Target, bacterial chorismate mutase: MKPVSVCASLAEVRANIDRIDRQIVELLAERIGYVKQAPRFKNSADEVRIEERIEEVVSNVVARARECGACPDLVERIYRELIDAHIDLETAEYAALHGGEPSGRKA

Starting minibinder: QSDSDGDQDDAREIERLTRQVGRALARFLAAQANGDDGNLEALADNVIRLLRRFRRAIRRRARRRAAAAQQ

Computed backbone of the complex, before any changes:
Amino acid sequence: MKPVSVCASLAEVRANIDRIDRQIVELLAERIGYVKQAPRFKNSADEVRIEERIEEVVSNVVARARECGACPDLVERIYRELIDAHIDLETAEYAALHGGEPSGRKA
Amino acid sequence: QSDSDGDQDDAREIERLTRQVGRALARFLAAQANGDDGNLEALADNVIRLLRRFRRAIRRRARRRAAAAQQ
């Protein structure tokens, strides 16, 4: 983890915050990009929501929150809603890609 | 044409909500790093509120696209 640099001015503080904000937005957009690719590797809509995988992701991010000194309960609440939002997105992408039918069935 | 315009509007809204969620998350993480516990729950609630708007926009777009496919 990179240590926080000591700033010499308010302008420098704001520049670093703006950089971090961009990085967070970019990471969220990147996560969405990978979520949109997942339907290509799935054979049915039932594979989009896997409860065991959801709990694995939540456990991992809660552990990371504790390591970073973040509040685990609030991070969990946020991440459960984020996961649900991205599952809704993946569900919509699956339907658009497959037209309501799994691509492998007609073979 | 209105179906194509509505789908583009939905796509633009989803992109805007993605950025808004990102900025809201940045504010939550910054407050957490500063030990500003008095605001953490409100900032988390704001992230969750924006994520719920994102979900509604996704579902609305999916319903619009499904309806257009039936025509």
């Amino acid at each position: 983890m990179k240590p926080v640099s000591v700033c010499a001015s308010l302008a420098e503080v704001r520049a670093n915050i703006d950089r971090i904000d961009r990085q967070i937005v970019e990471l969220l957009a990147e996560r969405i990009g990978y979520v949109k690719q997942a339907p290509r590797f799935k054979n049915s809509a039932d594979e989009v929501r896997i409860e065991e995988r959801i709990e694995e992701v939540v456990s991992n991010v809660v552990a990371r929150a504790r390591e970073c000194g973040a509040c685990p309960d609030l991070v969990e609440r946020i991440y459960r809603e984020l996961i649900d939002a991205h599952i809704d997105l993946e569900t919509a992408e699956y339907a658009a890609l497959h037209g309501g039918e799994p691509s492998g069935r007609k073979a | 044409q209105s179906d194509s315009d509505g789908d583009q509007d939905d796509a633009r809204e989803i992109e805007r909500l993605t950025r808004q969620v990102g900025r809201a998350l940045a504010r939550f993480l910054a407050a957490q790093a500063n030990g500003d516990d008095g605001n953490l729950e409100a900032l988390a609630d704001n992230v969750i509120r924006l994520l719920r708007r994102f979900r509604r926009a996704i579902r609305r777009r999916a319903r619009r696209r499904a309806a257009a496919a039936q025509q």

All structures and outcomes here are computed predictions, not measurements, and real binding may differ.

## Candidate 1

Q: Would you expect V21T/L40A to help this binder engage the target?

A: Yes, it is predicted to help. In binder helix 1, Thr21 adds a hydroxyl and keeps valine's contact with target Leu28. In helix 2, Ala40 only grazes target Leu74, as leucine did. Binder Glu41 now rests against Leu74, but neither swap can be credited alone. This candidate becomes the incumbent, the design that further swaps build on.

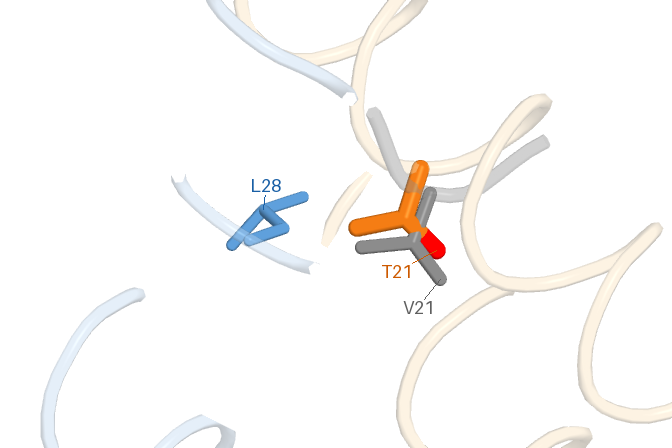
V21T beside target Leu28, with the old side chain gray, the new one orange and the target blue. Dashes in these pictures mark polar contacts in a single prediction; the discussion ignores those that don't recur across predictions.

## Candidate 2

Q: What does F54M/I58Y do to the interaction with the target?

A: It greatly loosens the predicted interaction, so the incumbent stays. In binder helix 2, Phe54 lies against target Ile32 and Ala85, whereas the flexible Met54 finds no lasting partner. Tyr58 keeps isoleucine's contacts with target Asp88 and Leu89. New contacts form farther along the helix, but salt bridges to target Arg77 and Glu81 drop out. Lost aromatic packing is one plausible cause.

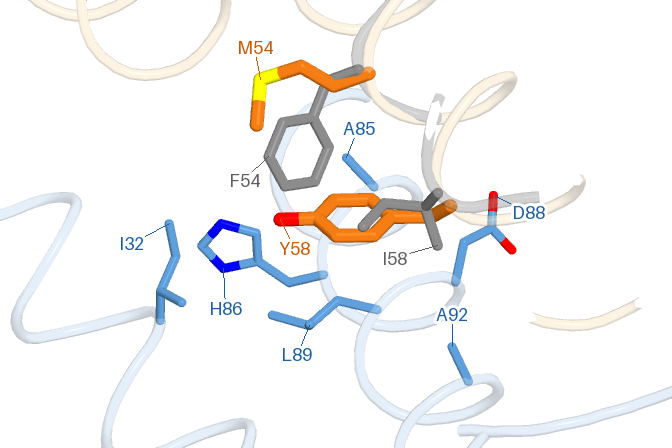
F54M/I58Y with target Ile32, Ala85, Asp88 and Leu89.

## Candidate 3

Q: What does Q32F/I58K do to the binder's affinity?

A: It sharply lowers predicted affinity, and the incumbent stands. The candidate cannot be placed reliably, leaving only the old contacts as clues. Binder Gln32 hydrogen-bonds to the backbone of target Cys71, which a phenylalanine side chain cannot do. Lys58 might suit target Asp88, but may cover Leu89 less well than isoleucine.

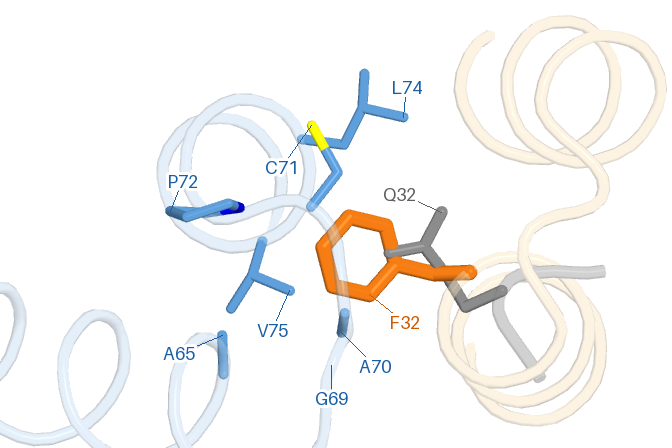
Q32F overlaid on the incumbent's pose, near target Ala70, Cys71 and Leu74.

## Candidate 4

Q: Should G22A go into the affinity-maturation round?

A: No; it is predicted to undermine binding severely. Gly22 in binder helix 1 skims target Ile24, Val25 and Leu28, while alanine's methyl presses on the first two. Binder Phe54 loses target Ile32, and binder Glu41 loses its salt bridge to Arg77. The helices may sit too close here to admit a side chain without shifting.

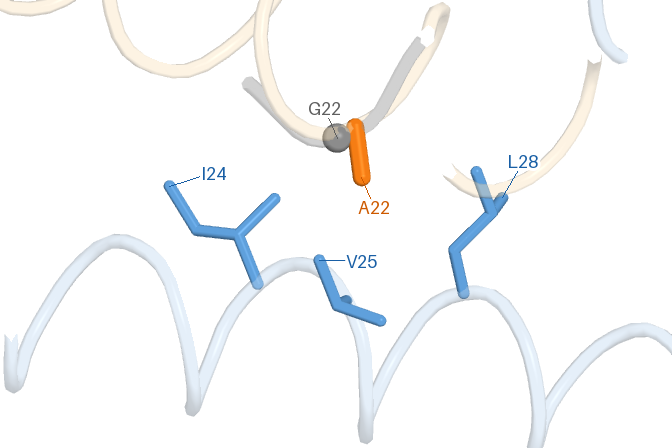
G22A facing target Ile24, Val25 and Leu28.

## Candidate 5

Q: Does A33G hurt or help binding?

A: It helps predicted binding and joins the incumbent. Neither alanine nor glycine at this helix 1 position holds a contact with the target, and binder Glu41 stops resting against target Leu74. The contacts do not explain the gain.

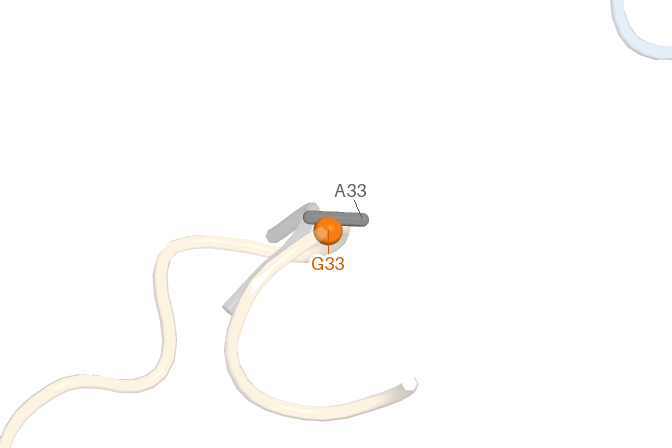
A33G, with no target residue near enough to draw.

## Candidate 6

Q: Would E41F/R55K bind more weakly than the incumbent, or more strongly?

A: Far more weakly, by prediction, so both swaps are dropped. In binder helix 2, Phe41 trades glutamate's salt bridge with target Arg77 for nonpolar contact with Leu74. Binder Arg55 pairs with target Glu81 and Asp88, whereas Lys55 pairs with Glu81 and Asp84. Arginine's broader charged group may span this acidic patch better, though either swap could be responsible.

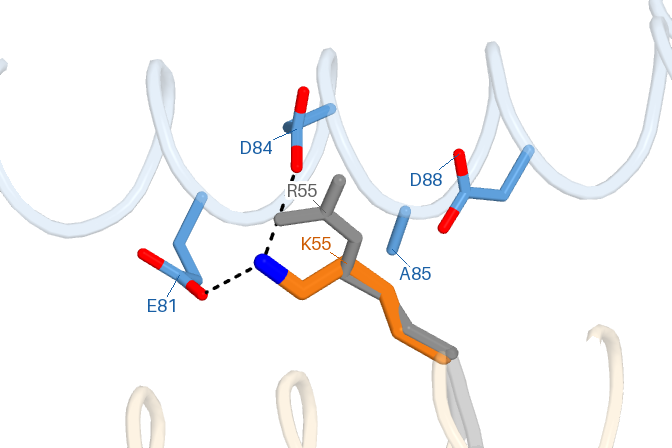
R55K among target Glu81, Asp84, Ala85 and Asp88.

## Candidate 7

Q: Would you expect A26F/A40L/R52A/R55L to help the binder engage?

A: No, it is expected to hinder engagement badly, and the incumbent remains. No dependable bound arrangement emerges. Removing binder Arg52 and Arg55 takes away charges that pair with target Glu81 and, for Arg55, Asp88, which is probably costly. Phe26 may also crowd target Asp21, where alanine fits. Leu40 restores the binder's starting residue near target Leu74.

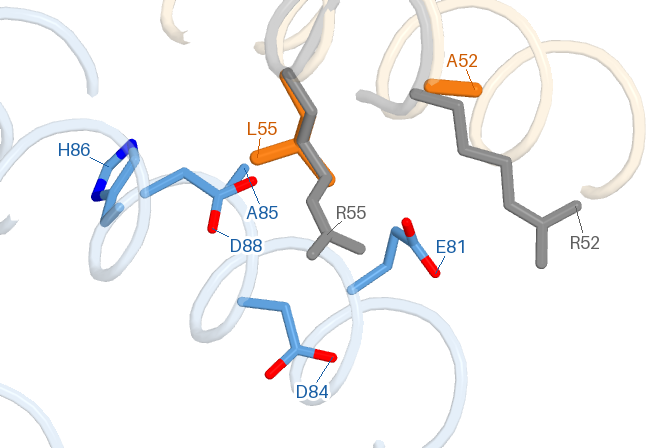
R52A/R55L overlaid on the incumbent's pose, near target Glu81, Asp84 and Asp88.

## Candidate 8

Q: What does R23Q do to the interaction?

A: Nothing notable; the predicted interaction holds, and the incumbent keeps Arg23. Both arginine and glutamine at this helix 1 position merely brush target Val25, suggesting that the charge contributes little.

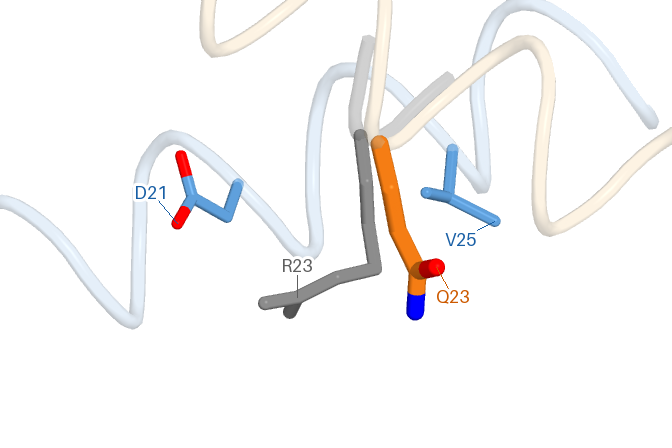
R23Q near target Asp21 and Val25.

## Candidate 9

Q: What does E41L/F54T do to affinity for the target?

A: It lowers computed affinity a great deal and is set aside. Binder Leu41 cannot keep glutamate's salt bridge with target Arg77. Thr54 holds none of phenylalanine's contacts with target Ile32, Ala85 and Leu89, probably because it is too short. Binder Arg55 gains a bridge to target Asp84, but helix 1 loses contacts with target Val25, Ile32 and Ile78, suggesting a wider disturbance.

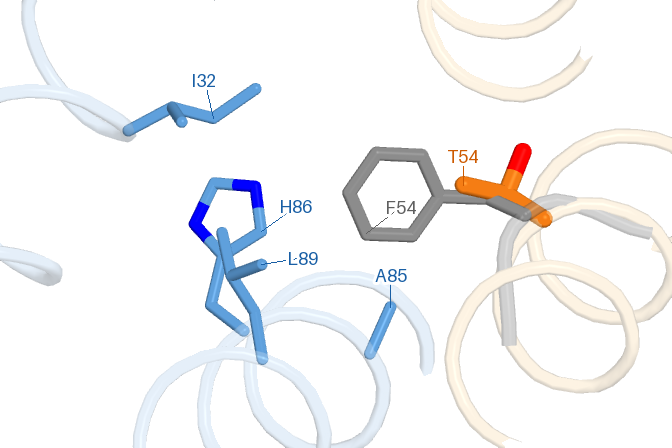
F54T with target Ile32, Ala85, His86 and Leu89.

## Candidate 10

Q: Should L51N be taken into affinity maturation?

A: No; it seriously undermines modelled binding. Leu51, midway along binder helix 2, nestles against target Glu81 and Leu82. With asparagine, the binder's placement becomes uncertain. A shorter, polar amide probably fits this largely nonpolar site poorly, since burying it without hydrogen-bond partners is costly.

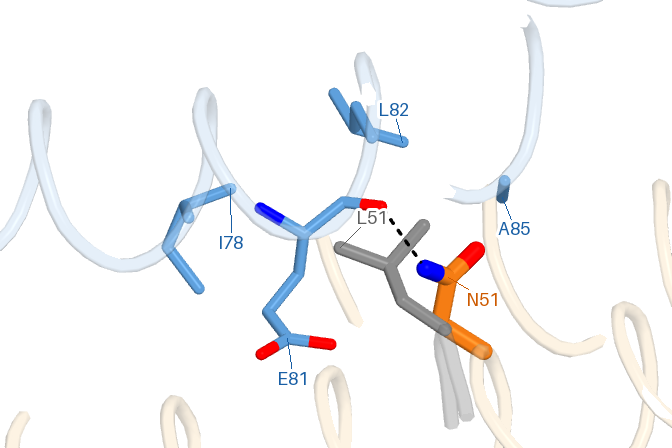
L51N amid target Ile78, Glu81, Leu82 and Ala85.

## Candidate 11

Q: Does T18W/T21I/F28V/A40M hurt or help binding?

A: It hurts predicted binding greatly, leaving the incumbent in place and the new contacts unresolved. Binder Phe28 covers target Leu74, Val75 and Ile78, a patch valine probably cannot span. Trp18 adds bulk where threonine already meets target Leu28, Ala29 and Ile32. Ile21 and Met40 enlarge side chains near target Leu28 and Leu74, respectively. These effects cannot be separated.

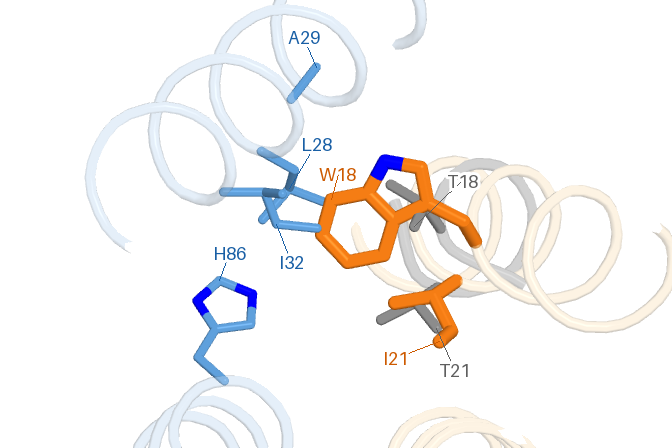
T18W/T21I near target Leu28, Ala29, Ile32 and His86.

## Candidate 12

Q: Would E41K/V47Y bind more weakly than the incumbent, or more strongly?

A: Much more weakly, the prediction suggests, so neither swap is kept. No trustworthy complex is available to show why. Binder Lys41 replaces the acidic partner of target Arg77 with a like charge, inviting repulsion. Tyr47 may be too large for the space valine fills against target Ile78.

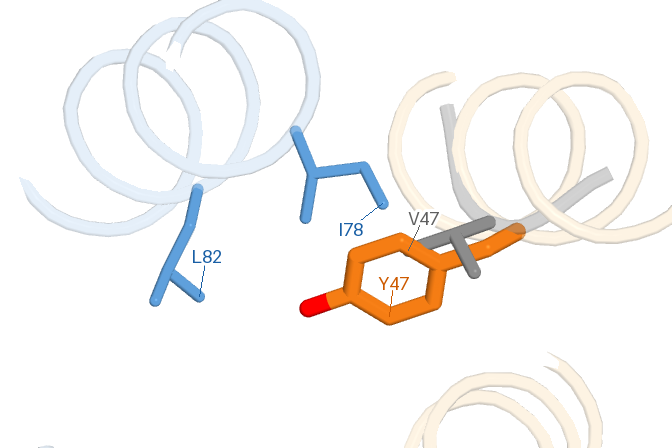
V47Y beside target Ile78 and Leu82.

## Candidate 13

Q: Would you expect E41Q/L51I to improve engagement?

A: No, it is predicted to hinder engagement, and the incumbent stays. The binder's neutral Gln41 gives up the salt bridge to target Arg77. Ile51 still meets target Glu81 and Leu82, but its different branching may disturb the fit nearby. Binder Leu25 loses target Ile78, while binder Arg52 and Arg55 lose their packing and salt bridge, respectively, with Glu81. Either swap may contribute.

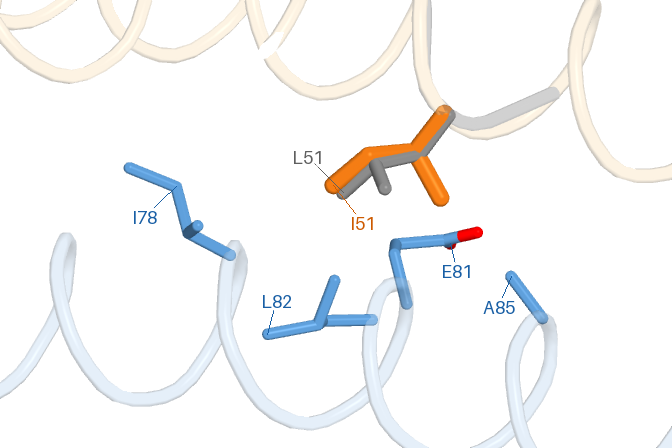
L51I with target Ile78, Glu81, Leu82 and Ala85.

## Candidate 14

Q: What does L51Y/I58Y do to the interaction?

A: It loosens the modelled interaction drastically and is not carried forward. Large rings replace binder Leu51, against target Glu81 and Leu82, and binder Ile58, against Asp88 and Leu89. No clear binding position results. Candidate 2 still docks with Tyr58, albeit with a poor outcome, so crowding at position 51 is a reasonable suspicion.

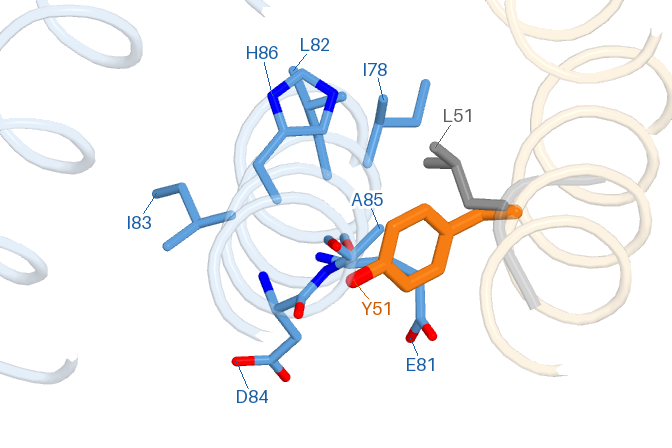
L51Y overlaid on the incumbent's pose, near target Ile78, Glu81, Leu82 and Ala85.

## Candidate 15

Q: What does I14L/A30H/Q32V/I58V do to affinity?

A: It raises predicted affinity, and all four swaps enter the incumbent. Binder Val32 gives up glutamine's hydrogen bond to the backbone of target Cys71 and sits against loop residues Ala70 and Cys71. The smaller Val58 retains target Asp88 and Leu89. Binder positions 14 and 30 make no persistent contact before or after. Salt bridges form from binder Arg55 to target Asp84 and from binder Arg65 to target Glu93. These may contribute, but no single swap can claim the gain.

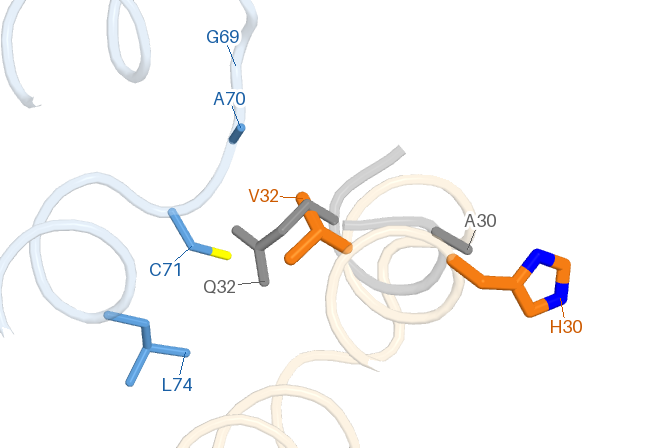
Q32V/A30H near target Gly69, Ala70, Cys71 and Leu74.

## Candidate 16

Q: Should R55K/V58P go into the affinity-maturation round?

A: No; it is expected to weaken binding severely, and its bound geometry is uncertain. Binder Arg55 reaches target Glu81, Asp84 and Asp88, which lysine may struggle to match. Proline, replacing the valine against target Asp88 and Leu89, lacks a backbone amide hydrogen and could kink helix 2.

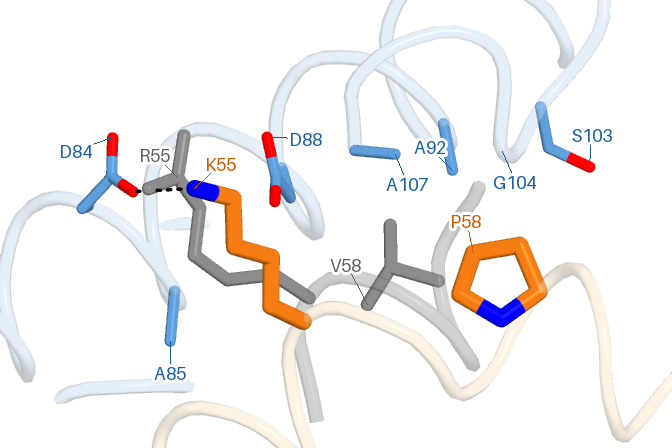
R55K/V58P with target Asp84, Ala85, Asp88 and Ala92.

## What the target wants

Candidate 15 is the best design overall, predicted to bind far better than the start. It carries I14L/V21T/A30H/Q32V/A33G/L40A/I58V.

Final sequence: QSDSDGDQDDARELERLTRQTGRALARFLHAVGNGDDGNAEALADNVIRLLRRFRRAVRRRARRRAAAAQQ

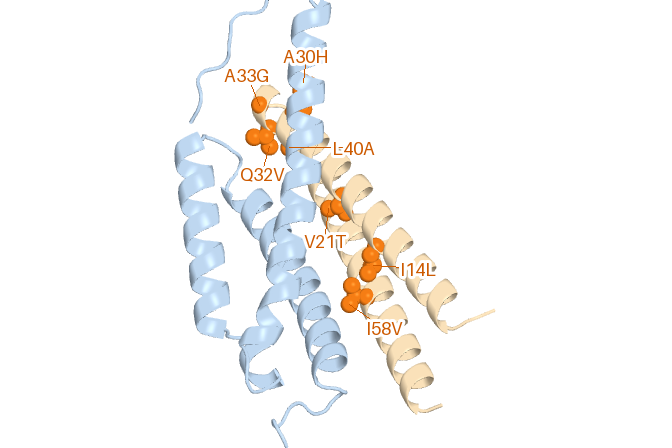
The final complex, with the target pale blue, the binder pale orange and side chains that differ from the start as orange spheres.

The predictions favor two binder helices that cover a nonpolar stretch of the target. On helix 1, Thr18 and Thr21 meet target Leu28, Leu25 meets target Ile24 and Ile78, and Phe28 covers target Leu74, Val75 and Ile78. On helix 2, Ala44, Val47 and Ile48 gather around target Ile78, Leu51 meets target Leu82, and the Phe54 ring spans target Ile32, Ala85 and Leu89. Single swaps give the clearest evidence: glycine over alanine at binder position 22, and leucine over asparagine at 51.

Around this core, the predictions favor complementary charge. Binder Arg52, Arg55, Arg59 and Arg65 follow the target's acidic run of Glu81, Asp84, Asp88 and Glu93, while binder Asp45 pairs with target Arg77. Every candidate replacing binder Glu41 fares worse, but each carries another swap, and in the final design Glu41 rests on target Leu74 without that residue's earlier bridge to Arg77. Compact valines are accommodated at binder positions 32 and 58.

On the less certain evidence of combined swaps, the predictions favor avoiding bulky rings at binder positions 47, 51 and 58, replacement of Phe28, Phe54 or Arg55, and proline within helix 2.